User: The target is a copper type II ascorbate-dependent monooxygenase C-terminal domain-containing protein from Acidobacteriota, possibly just one domain of it: MTFLIPPGAENHEATACHTFPEDVHIISLMPHMHVRGKDMQIKAVYPNGKSEILLSVPKYSFSWQTTYYFKRPVAIPKGTRIEVVGHFDNSAKNKYNPDPTKAVRWGDPTYDEMLIGWVDYVKDGDQFTKPAVTSSSASASK

The starting design is a minibinder: MNIEVLAPKVKSKEEAERFARAFVKELREMVGEARLDELGRDENGNWKFLVRTKNREYILLFEEE

Folding the sequences together gives this model.
Amino acid sequence: MTFLIPPGAENHEATACHTFPEDVHIISLMPHMHVRGKDMQIKAVYPNGKSEILLSVPKYSFSWQTTYYFKRPVAIPKGTRIEVVGHFDNSAKNKYNPDPTKAVRWGDPTYDEMLIGWVDYVKDGDQFTKPAVTSSSASASK
Amino acid sequence: MNIEVLAPKVKSKEEAERFARAFVKELREMVGEARLDELGRDENGNWKFLVRTKNREYILLFEEE
Repeated sequence: MTFLIPPGAENHEATACHTFPEDVHIISLMPHMHVRGKDMQIKAVYPNGKSEILLSVPKYSFSWQTTYYFKRPVAIPKGTRIEVVGHFDNSAKNKYNPDPTKAVRWGDPTYDEMLIGWVDYVKDGDQFTKPAVTSSSASASK
Repeated sequence: MNIEVLAPKVKSKEEAERFARAFVKELREMVGEARLDELGRDENGNWKFLVRTKNREYILLFEEE
């Protein structure tokens, strides 16, 4: 689908997704939209069909973009689909909207929009292709 | 350590290039120098780009609709 926000739309939905081709752990997420960005949700859909909301930002602000770190890395098995859903307010009610009469495409922050979920992750295969002796004092053995 | 950028699907290579260039332009405003390299298609057929800054690398994958 072409990324295009209609003129005057109060709650235009856009989506992005990615299916991980290997086992990973997600460390953090950062939602990114511009001044029309209203809210975003990021969900994991696991291979067994169950799903989990990883992040819900019900009141997004371009001027207050925050990276959200998990307390513990989130296990993401191979075949898990990460789904991003965001909404945009391109209406005249949005005080930050430079021109509610224009359709909005992907581009720069002044006039255009983006829908992005930044995913910081580590590949499980990269960490343990052969066990190193970690210092056993690292000791997970506590 | 890996950063992947999840973005909407694109209709063509040209749209992927435009999306990637816009992303890099904005990133430069935040971090200064950033280099965009086109890497063709990945093994799943996505358009792949590498963005390198002084401190980090970002992988941009755009699935074609």

How does it sit?

Expert: Its first strand pairs with the target's strand from Gly117 to Tyr121, while its first helix lies against the target's Trp106 loop and Ile116. All structures and binding effects here come from computation, not laboratory measurement.

User: What would you expect from N2R with K9V?

Expert: Expect weaker binding. Arg2 keeps the binder's backbone hydrogen bond to target Tyr121 but brings positive charge near target Lys123, which may repel it. Val9 loses a faint contact with target Cys17.

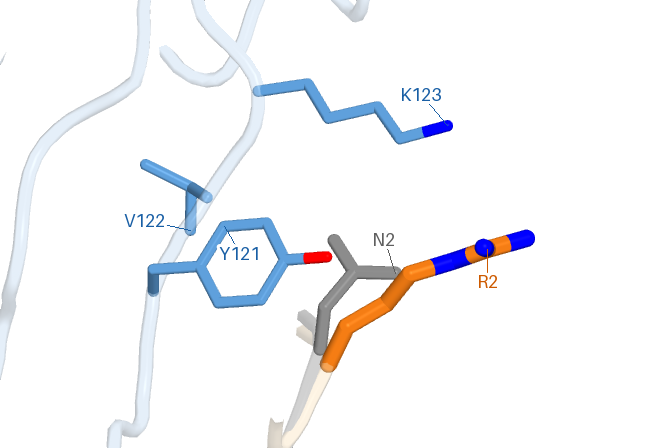
N2R beside target Tyr121 and Lys123, with the old side chain gray, the new one orange and target residues blue. Only one of the repeated predictions is pictured each time, with dashes for its possible hydrogen bonds; only those that persist from model to model count as bonds in the text.

User: Is F19I with A22W worth it?

Expert: Probably not; binding is predicted to fall sharply, with no reliable pose. In the binder's helix, Phe19 rests on target Trp106 and Ala22 on Gly107. Tryptophan may crowd that loop, or branched isoleucine may fit poorly.

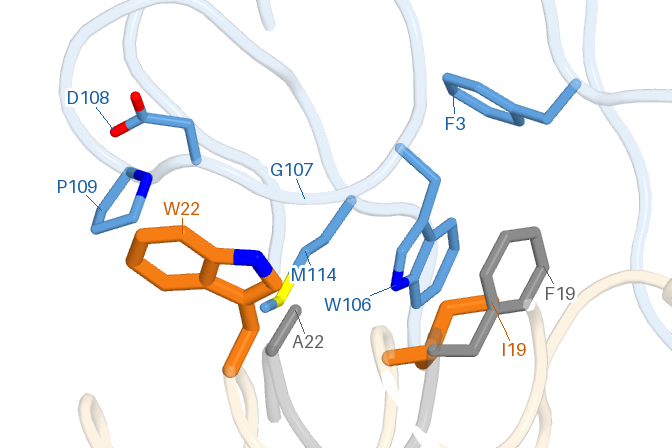
A22W and F19I with target Trp106, Gly107 and Asp108.

User: Is L6Y with F19L an upgrade?

Expert: No, a large predicted downgrade, and the pose becomes uncertain. The binder's Leu6 nestles among target His18, Ile82, Val84 and Val119, where tyrosine may be too big. The Trp106 contact changes too, so blame is unclear.

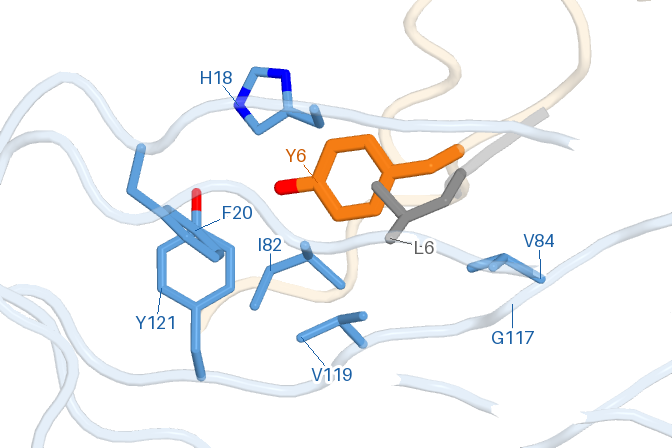
L6Y among target His18, Ile82, Val84 and Val119.

User: Does binding rise after E15F with F19I?

Expert: No, it falls steeply in the prediction, leaving no dependable pose. The binder's Glu15 only grazes target Thr2. F19I recurring in a large loss makes it suspect, though it is never tried alone.

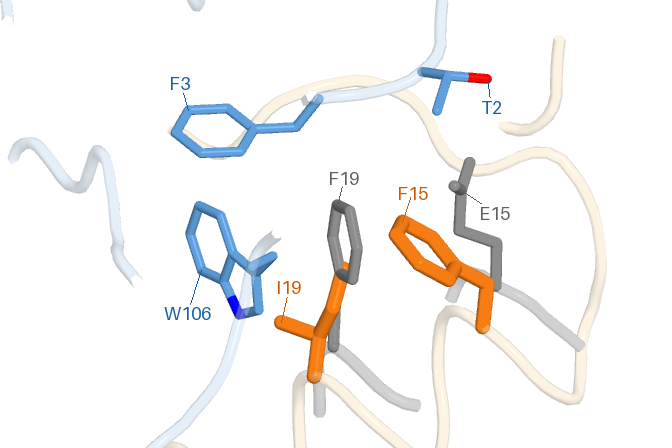
F19I and E15F near target Thr2, Phe3 and Trp106.

User: What happens to binding with R56M?

Expert: Predicted binding decreases. The binder's loop residue Arg56 forms a salt bridge with target Asp120, and uncharged methionine finds no lasting contact to replace it.

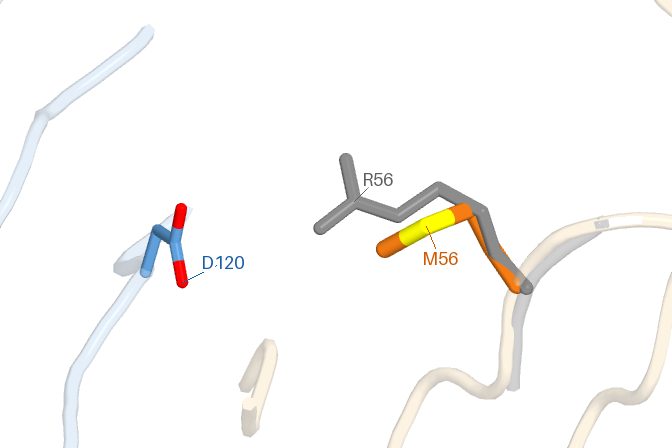
R56M beside target Asp120.

User: What would you expect from L6E with L61I?

Expert: Expect much weaker binding, with no convincing pose. Glutamate would put a charge in the largely hydrophobic pocket that holds the binder's Leu6. That seems the likelier cause, since its Leu61 only brushes target His18.

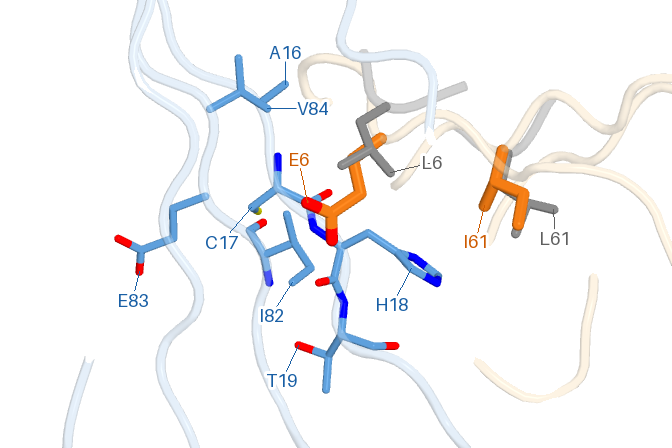
L6E and L61I laid onto the earlier design's pose, near target His18, Ile82 and Val84.

User: Is F19M alone worth it?

Expert: Probably, yes. A gain in binding is predicted, making this the best design so far. Met19 keeps the binder's contact and backbone hydrogen bond with target Trp106, and its flexible chain may settle better there. The binder's Ile3 and Val5 gain contact with target Trp118, though other contacts drop out, including the Arg56 salt bridge.

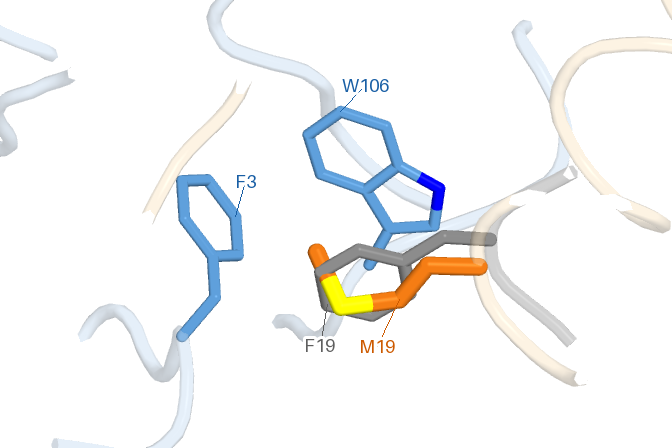
F19M next to target Phe3 and Trp106.

User: Is E4K an upgrade on that?

Expert: No, a predicted downgrade. Like glutamate, the binder's Lys4 lies along target His18 and Tyr121, but it loses the side-chain hydrogen bond to Tyr121. Neighbouring Val5 also slips off target Trp118.

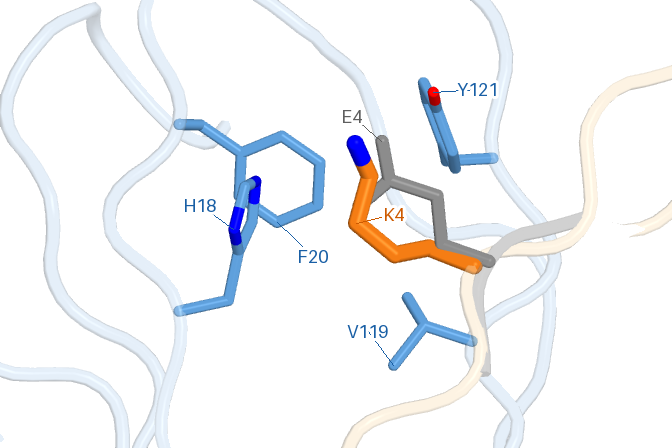
E4K with target His18, Phe20 and Tyr121.

User: Does binding rise after K9F with A22L?

Expert: No, it is predicted to fall a long way. The binder's Phe9 now leans on target Cys17, and Leu22 on Trp106 and Gly107, while Leu6 loses some contact with Gly117. The added bulk may disturb the fit, but the contacts don't explain so large a loss.

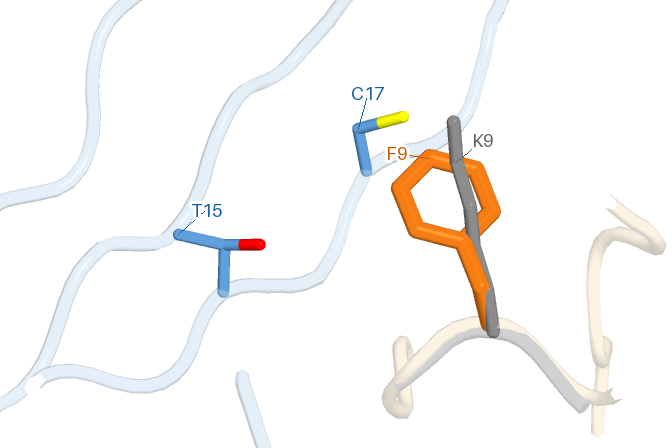
K9F beside target Thr15 and Cys17.

User: What happens with L27P and Y58F?

Expert: Modelled binding decreases. The binder's Phe58 touches target Trp118 as tyrosine does, while Pro27 loses a faint contact there. Proline lacks a backbone NH and may distort the helix, though neither mutation is isolated.

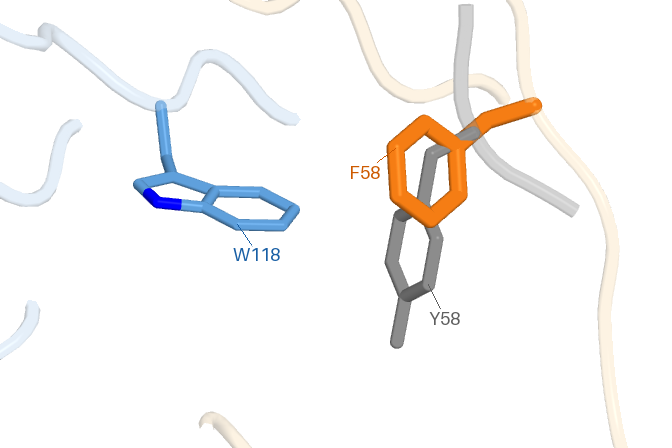
Y58F against target Trp118.

User: What would you expect from A7G?

Expert: Expect stronger binding; this candidate becomes the best design so far. Binder position 7, just past the first strand, only skims target Ala16, Cys17 and Leu115 either way. Glycine may let the loop relax. The binder's Phe62 now reaches target Trp106, while Pro8 leaves Leu115.

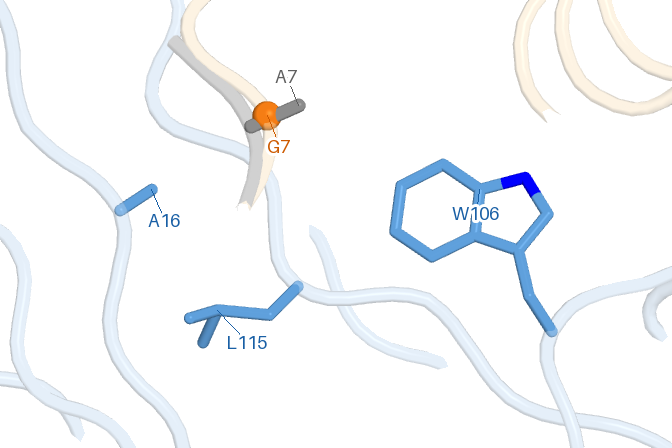
A7G near target Ala16, Trp106 and Leu115.

User: Is N2K worth it?

Expert: Probably not; binding is predicted to fall. The binder's contacts with target Tyr121 and Lys123 are unchanged, so they don't explain it. As with arginine earlier, positive charge beside Lys123 is a plausible cost.

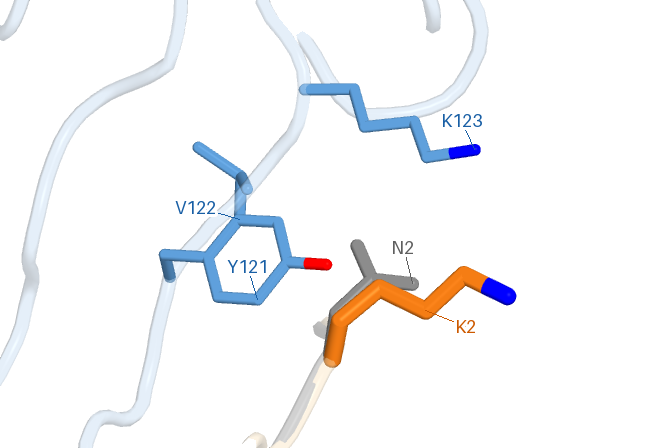
N2K beside target Tyr121 and Lys123.

User: Is E4K with E29K an upgrade?

Expert: Yes, a predicted upgrade, and both carry forward. The binder's Lys29 forms a salt bridge with target Asp108, where glutamate has no steady contact. Lys4 again gives up the Tyr121 hydrogen bond but now also touches target Phe20. Since E4K alone fares worse, E29K probably helps, although Gly7 also distinguishes this candidate from that one.

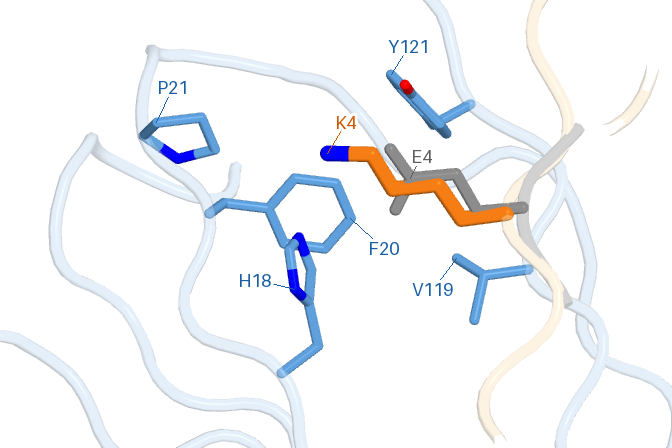
E4K among target His18, Phe20 and Tyr121.

User: Does binding rise after I3T with Y58K?

Expert: Yes, it rises in the prediction, and both join the best design so far. The binder's Thr3 keeps contact with target Trp118 and adds a hydrogen bond to Asp120, a natural partner for a hydroxyl. Lys58 lies against Trp118 in tyrosine's place, so a ring seems unnecessary there. The credit can't be divided.

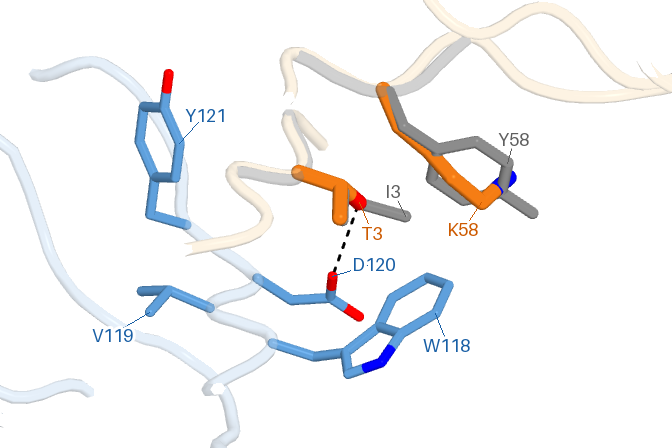
I3T and Y58K near target Trp118 and Asp120.

User: What happens with R18Y and R56H?

Expert: Predicted binding stays about level, so neither is kept. The binder's Arg18 hardly reaches target Met1, whereas Tyr18 touches Met1 and Trp106 and hydrogen bonds to the Trp106 backbone. His56 loses the salt bridge to target Asp120, which has re-formed in the best design so far. Gain and loss may cancel.

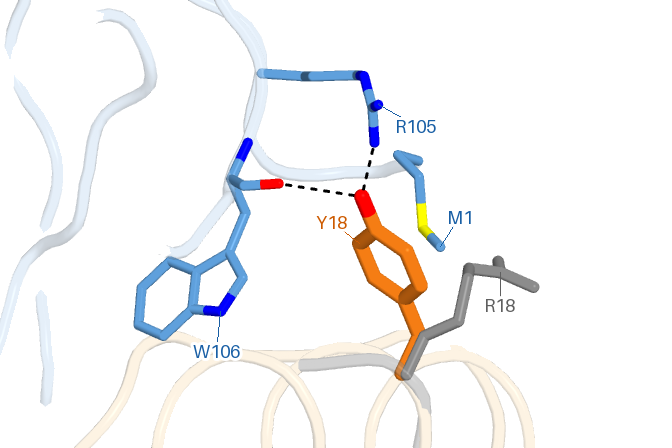
R18Y near target Met1, Arg105 and Trp106.

User: What would you expect from P8D with N44L?

Expert: Expect far weaker binding, with no trustworthy pose. The binder's Pro8 sits against target Phe3 and Trp106, an aromatic patch ill suited to aspartate. Its Asn44 hydrogen bonds to the target's Thr19 backbone, which leucine's side chain cannot do. Either could be responsible.

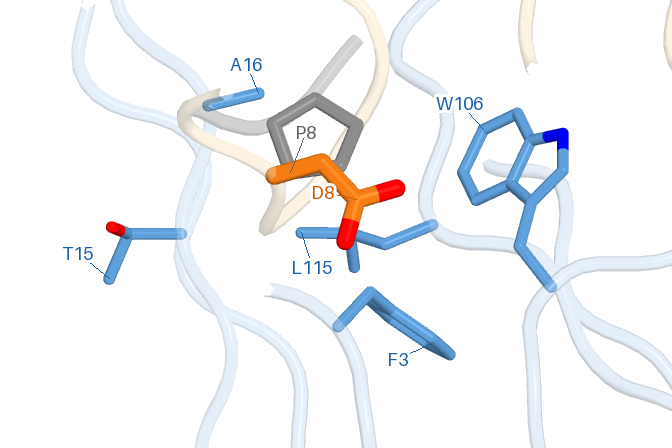
P8D laid onto the earlier design's pose, near target Phe3, Trp106 and Leu115.

User: Which design comes out best, and what does this target want?

Expert: The best carries I3T, E4K, A7G, F19M, E29K and Y58K, with a confidently modelled interface and far better predicted binding than the start: MNTKVLGPKVKSKEEAERMARAFVKELRKMVGEARLDELGRDENGNWKFLVRTKNREKILLFEEE

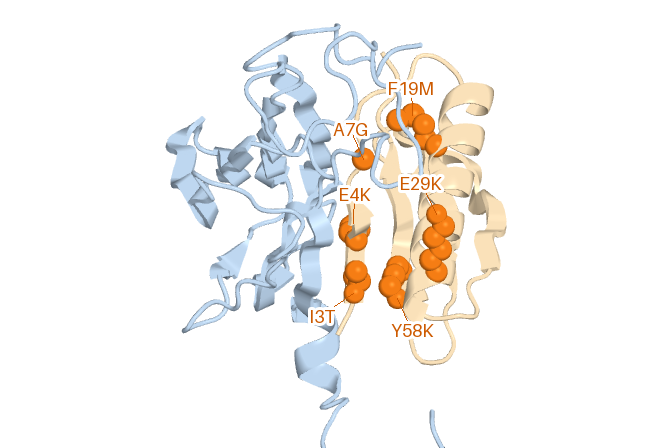
The whole final complex, target pale blue and binder pale orange, with side chains that differ from the start as orange spheres.

The predictions favor a binder strand paired with target Gly117 to Tyr121, with leucine at binder position 6 in the hydrophobic pocket and glycine at 7. Around target Trp106, they favor the binder's Pro8 and a flexible Met19, with small Ala22 against Gly107. Binder Phe23 and Lys58 cover target Trp118, while Glu26 hydrogen bonds to His32 and His34. The target's acidic residues suit complementary partners: binder Lys29 for Asp108, and Thr3 and Arg56 for Asp120.

They disfavor positive charge at binder position 2 and methionine at 56. Though seen only in paired mutations, they also warn against tyrosine or glutamate at 6, aspartate at 8, isoleucine or leucine at 19, bulk at 22 and proline within the helix.